Client: The target is a winged helix-turn-helix transcriptional regulator from Paenibacillus, possibly just one domain of it: MAPPIPPQAGEPGPAAEPAQPAFERAGAGAGAYRRPLRAGDIASGPFLLSAMERRLWKDNVEIVLTPTEWTLVKLLMEREGEGLSRDDILNAVWGRHYVGDLKIVDVNIRRIRQKIEIKPSDPKHIETLWGYGYRWNRSGDQ

The starting design is an 87-residue minibinder: MEVYVVRNGKLERSSESMDDLFLAALKGSIFIVKGKNTSIIIYMKDGNIIVTITENGKTRTYTYPAKDKQKAWDKFLDGLDKILEEQ

Here is the predicted structure of the unmutated complex.
């Protein structure tokens, strides 16, 4: 009795990537990204976030995010290593005039962790800053 | 959705942030969140974090050592996600 076949990991699309000036990269991970870096892209360890396509890859496998989740990941990655309060995150992702509960930040972080962390209950990429907010850990820190 | 804390034996409605209330529960308070069909209660018992989630009258209790507060927090957020979906 074999277990069901797990869902297949998606590969990057077959279309050729148009060439664009890439951000200059130092050191680790340059060969790990199958697509060239484009303006606005953010690379952090195994992760590549595309601003133009609003997509995210981990180890060259796409992580499918909702628009809100992508925006939240972009915010954290572009401020890698910086602790962001729940209010900062709410204002940046949902806007200053959002009338709602700060709890939506926590729920979306959990949803993102379910998609990107090996163990969401022991996260290595998105750190909880208790009593404050969240931080995207630098790749070398873990 | 209604949020409460029990401090010094007194039940009070609270507008504090969820992580502050969770941390208060780890220090001896009781953290309570009530939604339409789901409620969550968090407290300490015998050095363990207790997360109790009731859904449509069915209660499940999850127990975590105090060192595993991230796991307890994740379970709380699972319940909170359900409450937010009910609204």
């Amino acid at each position: 009795m074999a277990p069901p076949i797990p869902p297949q990991a998606g590969e990057p699309g077959p279309a050729a990537e148009p060439a664009q000036p890439a951000f200059e990269r130092a050191g680790a991970g340059a060969g790990a990204y199958r697509r060239p870096l484009r303006a606005g892209d953010i690379a952090s360890g195994p992760f590549l976030l595309s601003a133009m396509e609003r997509r995210l890859w981990k180890d060259n496998v796409e992580i499918v995010l909702t628009p809100t989740e992508w925006t939240l990941v972009k915010l954290l990655m572009e401020r890698e290593g910086e602790g962001l309060s729940r209010d900062d995150i709410l204002n940046a992702v949902w806007g200053r005039h959002y009338v709602g509960d700060l709890k939506i930040v926590d729920v979306n972080i959990r949803r993102i962790r379910q998609k990107i962390e090996i163990k969401p209950s022991d996260p290595k990429h998105i750190e909880t800053l208790w009593g404050y907010g969240y931080r995207w850990n630098r790749s070398g820190d873990q | 959705m209604e949020v409460y804390v029990v401090r010094n034996g007194k039940l009070e409605r609270s507008s504090e942030s969820m992580d502050d209330l969770f941390l208060a529960a780890l220090k001896g308070s009781i953290f309570i969140v009530k939604g339409k069909n789901t409620s969550i209660i968090i407290y300490m018992k015998d050095g363990n974090i207790i997360v109790t989630i009731t859904e449509n009258g069915k209660t499940r209790t999850y127990t975590y050592p105090a060192k595993d507060k991230q796991k307890a927090w994740d379970k709380f957020l699972d319940g909170l996600d359900k409450i937010l979906e009910e609204q």

Where do they meet?

Consultant: The site spans a target helix bearing K103, D106, V107, R110 and R111, another bearing R86, and loops containing S121 and W130. The binder faces it with two helices. Every structure and binding effect we discuss is computed, not measured.

Client: The first mutant has L to Q at position 77, in the binder's second helix, where leucine rests against target D106 and R110. Where does it land relative to the start?

Consultant: Below it in the predictions, with no reliable pose. A polar amide probably suits this spot less than leucine, which can lie along the carbon stem of an arginine.

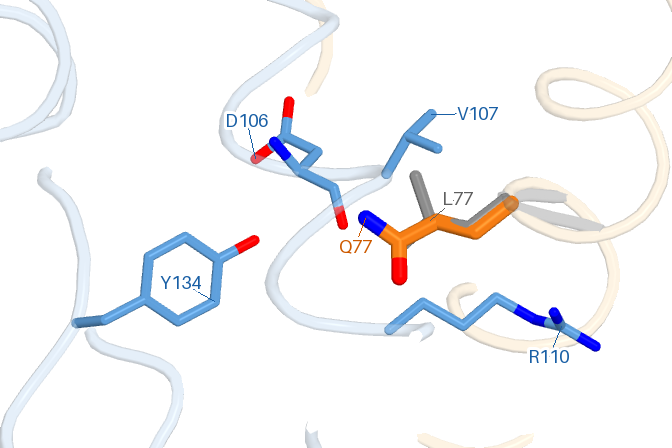
L to Q at position 77 is overlaid on the earlier pose, with the old side chain gray, the new one orange, and target D106, V107, R110 and Y134 blue. Dashes in these pictures mark polar contacts in a single prediction; the text counts only contacts that most of the models share.

Client: Take L to F at position 23, in the first helix, with K to E at position 69, in the second. Both original residues touch target W130. Stronger or weaker?

Consultant: Weaker than the start, as modelled, and its placement is uncertain. Either the added bulk or the reversed charge might disturb the packing around W130.

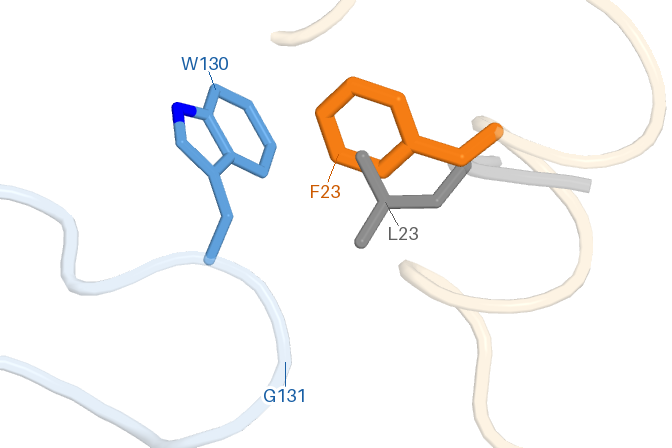
L to F at position 23 is shown with target W130 and G131.

Client: How would binding shift with Q to N at position 70 and L to Y at position 77? The glutamine touches target P123 and W130 and hydrogen-bonds to T128; the leucine meets D106 and R110.

Consultant: It is predicted to weaken. The new contacts are unclear, but asparagine may fall short of T128, or tyrosine may crowd the target helix.

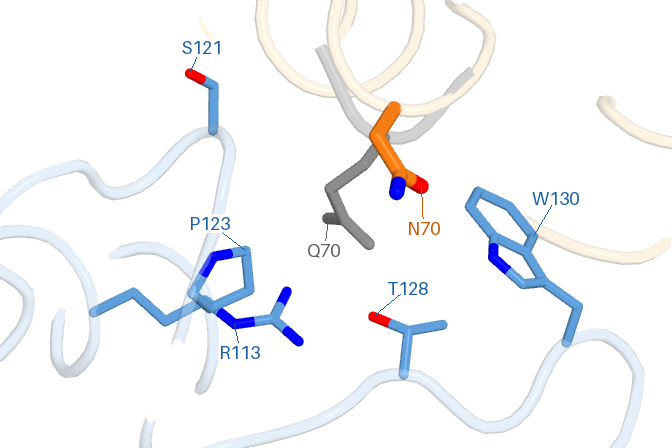
Q to N at position 70 appears beside target P123, T128 and W130.

Client: Binder W73, in the second helix, lies against target D106 and W130. Which way does W to M at position 73 move affinity?

Consultant: Downward, by prediction, and no dependable pose emerges. A slim, flexible methionine probably cannot replace the broad surface of the indole ring.

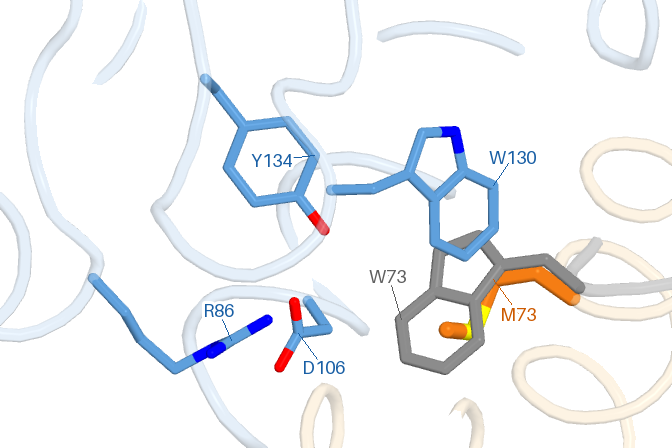
W to M at position 73 is drawn with target D106, W130 and Y134.

Client: Where does F to D at position 22 with Q to Y at position 70 land? Both original residues contact target W130, and the glutamine also bonds to T128.

Consultant: Below the start, computationally, with no clear docking. Aspartate puts charge where an aromatic ring sat, and tyrosine removes the amide that meets T128. Either could be responsible.

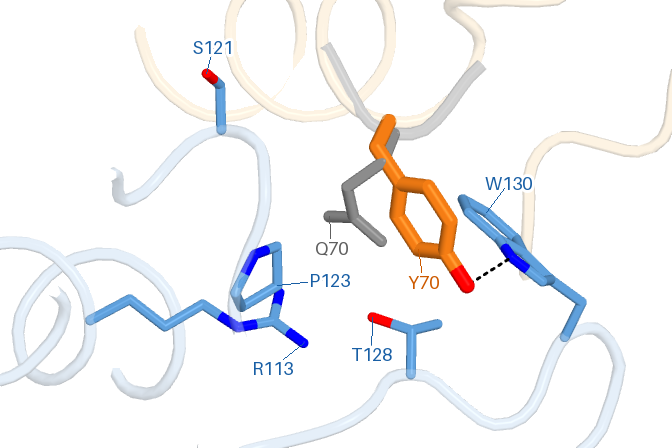
Q to Y at position 70 is shown near target P123, T128 and W130.

Client: Binder D19, in the first helix, forms a salt bridge with target R86 and hydrogen-bonds to the backbone of G131 and Y132. Is D to L at position 19 stronger or weaker?

Consultant: Weaker, the prediction says, without a trustworthy pose. Leucine cannot make those polar bonds and apparently offers too little in exchange.

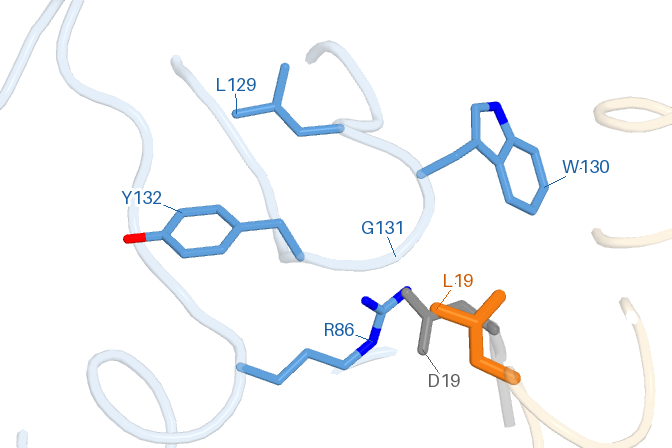
D to L at position 19 appears with target R86, G131 and Y132.

Client: How would binding respond to K to Y at position 69 plus D to L at position 81? The lysine touches target W130; the aspartate, farther along the second helix, touches V107 and pairs with R111.

Consultant: It is expected to weaken. With two edits and an unsettled pose, I cannot say whether the ring at 69 or the leucine at 81 is the trouble.

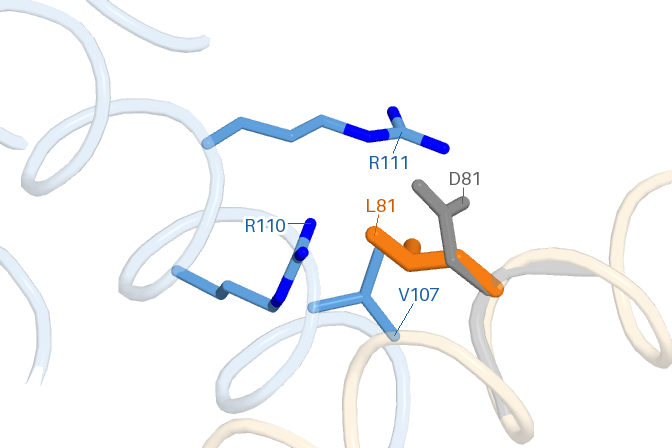
D to L at position 81 is overlaid on the earlier pose beside target V107, R110 and R111.

Client: Consider K to W at position 69 and Q to L at position 70. Both original residues flank target W130, with the glutamine reaching T128. Which way does affinity go?

Consultant: Predicted affinity drops, and the contacts cannot be read reliably. Leucine cannot keep the T128 hydrogen bond, and tryptophan may be too bulky, though their effects are not separated.

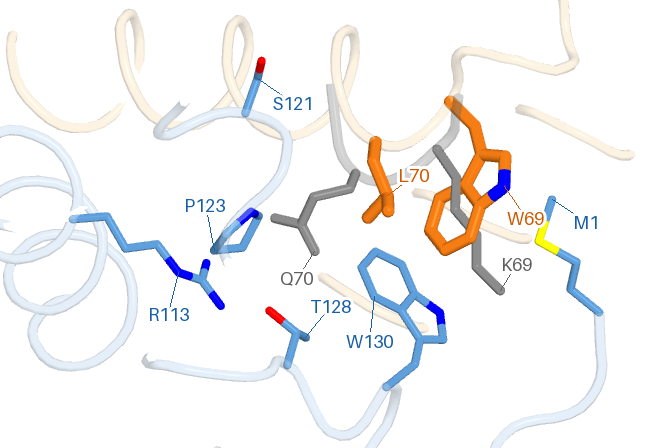
K to W at position 69 and Q to L at position 70 are drawn with target P123, T128 and W130.

Client: What about W to R at position 73 with L to H at position 77? Together the original residues cover target D106, R110 and W130. Above or below the start?

Consultant: Below, as computed, with no convincing placement. Two hydrophobic side chains become more polar, which plausibly undermines the middle of the interface.

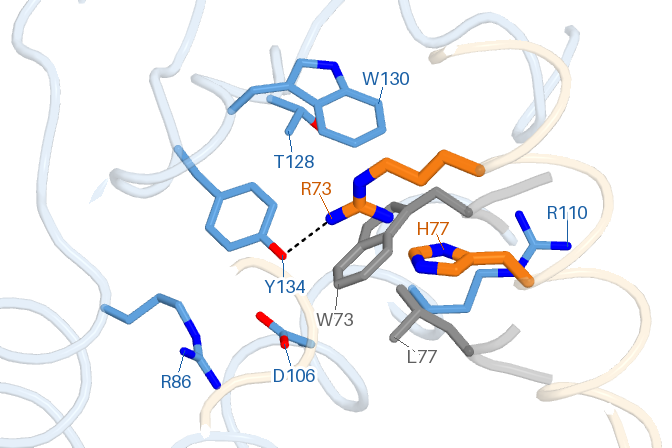
W to R at position 73 and L to H at position 77 appear with target D106, R110 and W130.

Client: Binder D74, in the second helix, pairs with target R110 and touches S121. Does D to R at position 74 make a stronger or weaker binder?

Consultant: A weaker one, by prediction. The pose is uncertain, but reversing the charge would likely turn attraction to R110 into repulsion.

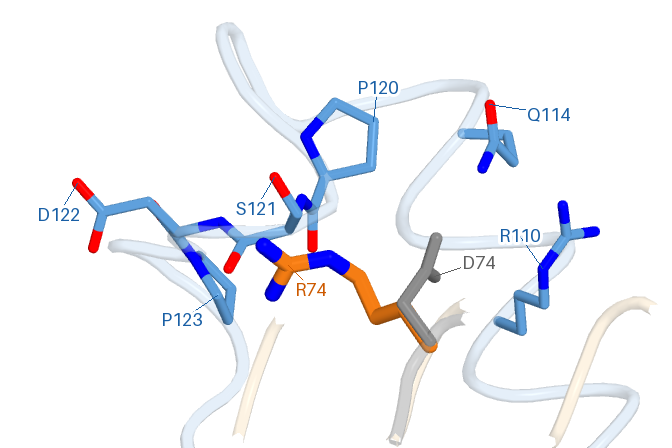
D to R at position 74 is overlaid on the earlier pose near target R110, Q114 and S121.

Client: How would binding shift with L to D at position 77, replacing the leucine against target D106 and R110?

Consultant: Modelled binding weakens, again without a firm pose. Aspartate might seem a partner for R110, but it gives up hydrophobic surface and may repel D106. The start remains the best design so far.

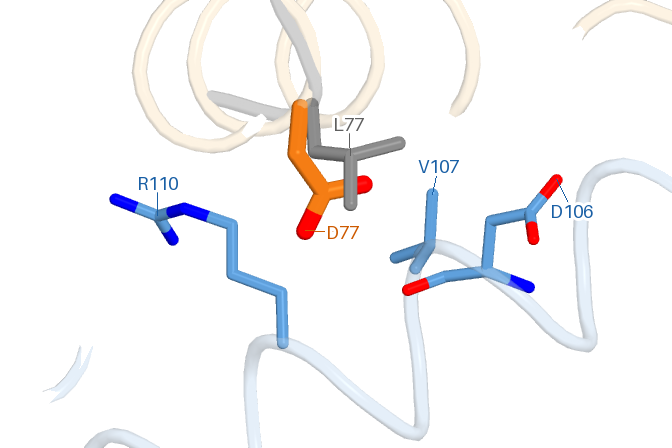
L to D at position 77 is overlaid on the earlier pose with target D106, V107 and R110.

Client: Where does D to A at position 81 land? That aspartate touches target V107 and forms a salt bridge with R111.

Consultant: Above the start in the predictions, so it is carried forward. Alanine keeps V107 and loses the bridge. Binder Q70 now touches target S121, and binder D74 hydrogen-bonds to S121 and leans on R110, while binder D78 loses its packing there. A small repositioning may outweigh the lost bridge.

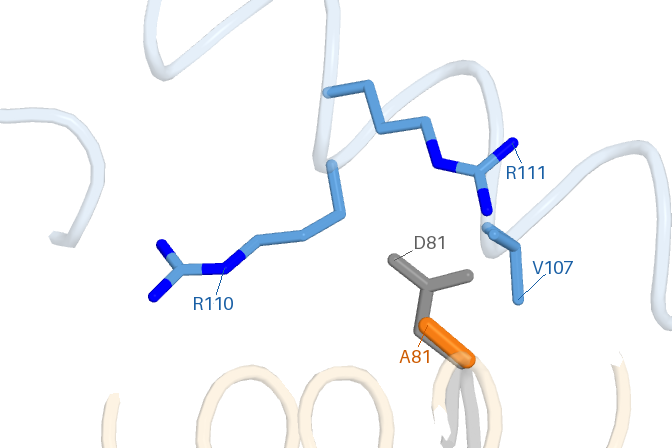
D to A at position 81 is shown with target V107, R110 and R111.

Client: On that design, take F to Y at position 22 and L to W at position 84. The phenylalanine touches target W130, and the leucine, late in the second helix, touches K103. Which way does affinity move?

Consultant: Sharply downward, by prediction, leaving no credible pose. The added hydroxyl may be poorly accommodated, or the tryptophan may be too large.

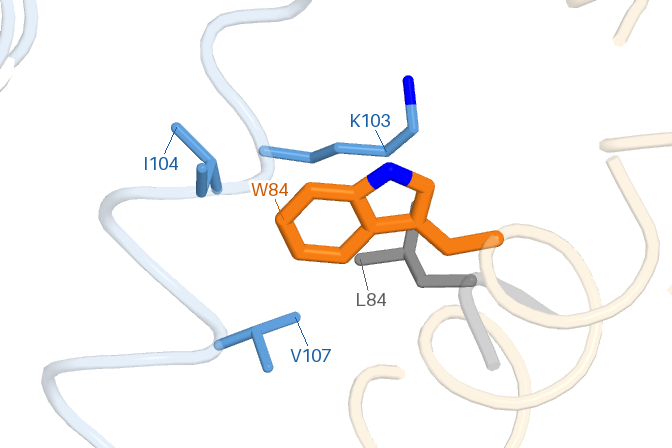
L to W at position 84 appears beside target K103, I104 and V107.

Client: Another mutant combines D to E at position 78 with A to D at position 81. The aspartate at 78 pairs with target R110, and the alanine touches V107. Stronger or weaker than the best design so far?

Consultant: Far stronger, as predicted, and both edits stay. Binder E78 lies against R110 as well as pairing with it, and D81 regains its bridge to R111. The extra contacts of binder Q70 and D74 disappear. Only position 78 now differs from the start, so glutamate accounts for the gain over that design, probably through its longer reach.

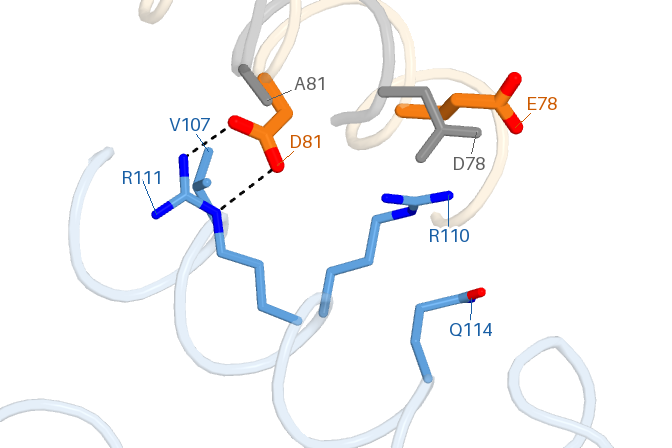
D to E at position 78 and A to D at position 81 are drawn with target V107, R110 and R111.

Client: How would binding change with D to M at position 19, where aspartate holds target R86 and the backbone of G131 and Y132?

Consultant: It is predicted to strengthen, making this the best design so far. Methionine gives up those polar bonds but nestles against target R86, W130, G131 and Y134. Binder S17 now hydrogen-bonds to R86 and binder D20 forms a salt bridge with it, while binder L80 loses target K103. Since leucine fares worse here, albeit in the starting design, methionine's flexible, unbranched shape may matter more than hydrophobicity alone.

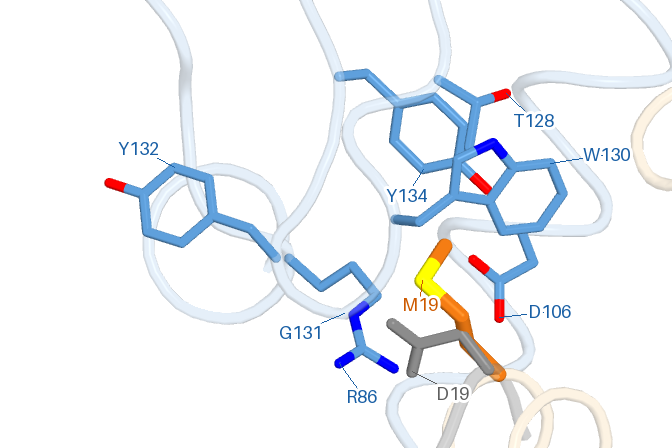
D to M at position 19 is shown among target R86, W130, G131 and Y134.

Client: Binder K71, in the second helix, touches target S121. Which direction does affinity take with K to M at position 71?

Consultant: Neither; predicted affinity is about the same, so lysine stays. Methionine also touches S121, suggesting that the charge contributes little.

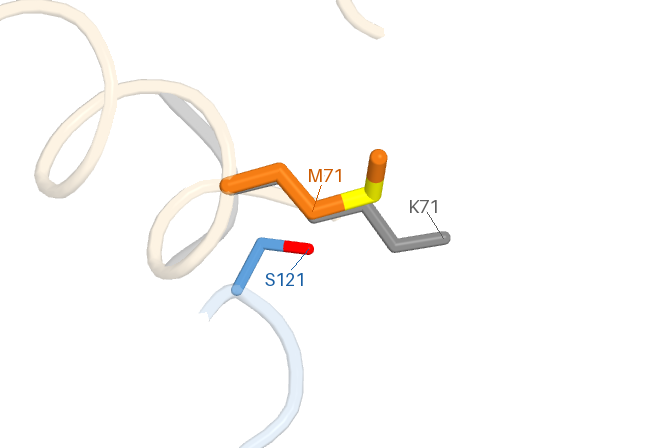
K to M at position 71 appears beside target S121.

Client: Where does S to W at position 17 with E to D at position 78 land? The serine, in a loop, hydrogen-bonds to target R86; the glutamate lies against R110 and pairs with it.

Consultant: Far below the best design so far, as computed. Tryptophan touches target R86, D87 and L102 but lacks the hydrogen bond. Aspartate keeps the R110 bridge without the packing, and binder L80 regains target K103. Shortening 78 probably hurts, though the tryptophan may share the blame.

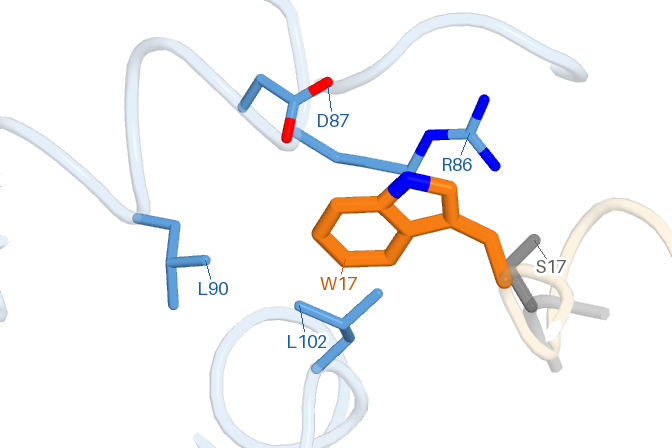
S to W at position 17 is drawn with target R86, D87 and L102.

Client: Is E to Q at position 78 stronger or weaker, given the glutamate's packing and salt bridge with target R110?

Consultant: Neither; it is predicted to be about level, and glutamate stays. Glutamine still lies against R110 without the salt bridge, which suggests that length matters more than charge here.

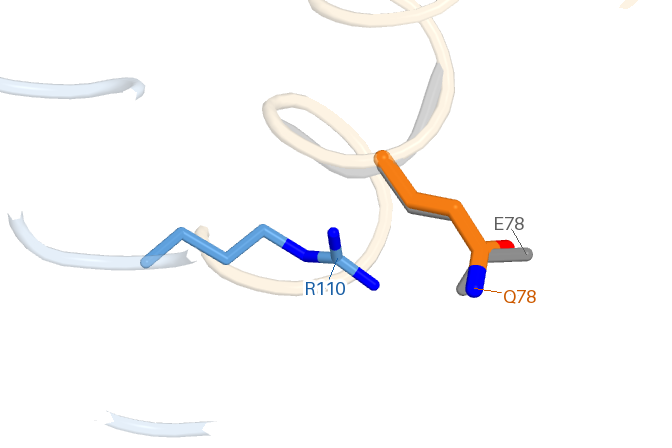
E to Q at position 78 is shown with target R110.

Client: Which design is best overall?

Consultant: The one with D to M at position 19 and D to E at position 78. It has a confidently modelled interface and is predicted to bind far better than the start: MEVYVVRNGKLERSSESMMDLFLAALKGSIFIVKGKNTSIIIYMKDGNIIVTITENGKTRTYTYPAKDKQKAWDKFLEGLDKILEEQ

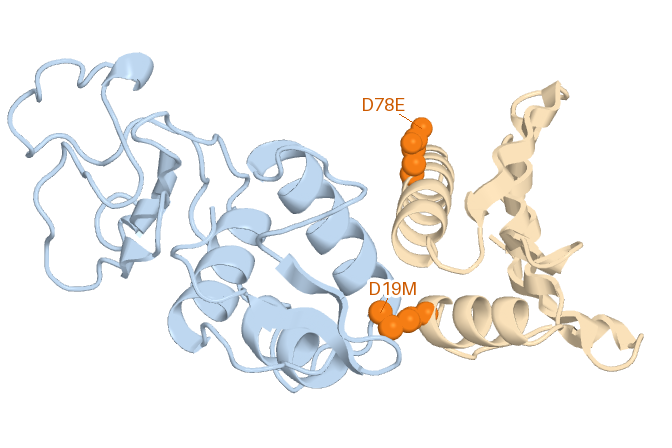
The whole final complex shows the target in pale blue and the binder in pale orange, with binder M19 and E78 as orange spheres.

Client: So what does this target want from a binder?

Consultant: The predictions favor surrounding target W130 with binder M19, F22, L23, K69 and W73, with Q70 also bonding to target T128. Leucines at 77, 80 and 84 cover the target helix from K103 to R110. Around that packing, polar binder residues meet the target's arginines: S17 and D20 at R86, D74 at R110, and a side chain as long as glutamate or glutamine at 78. Position 71 accepts lysine or methionine, and the salt bridge at 81 appears dispensable.

They disfavor glutamine or aspartate at 77, methionine at 73, arginine at 74, leucine at 19 and the shorter aspartate at 78. Bulkier residues at 17, 22, 23, 69 and 84 deserve caution, though that evidence comes only from paired edits.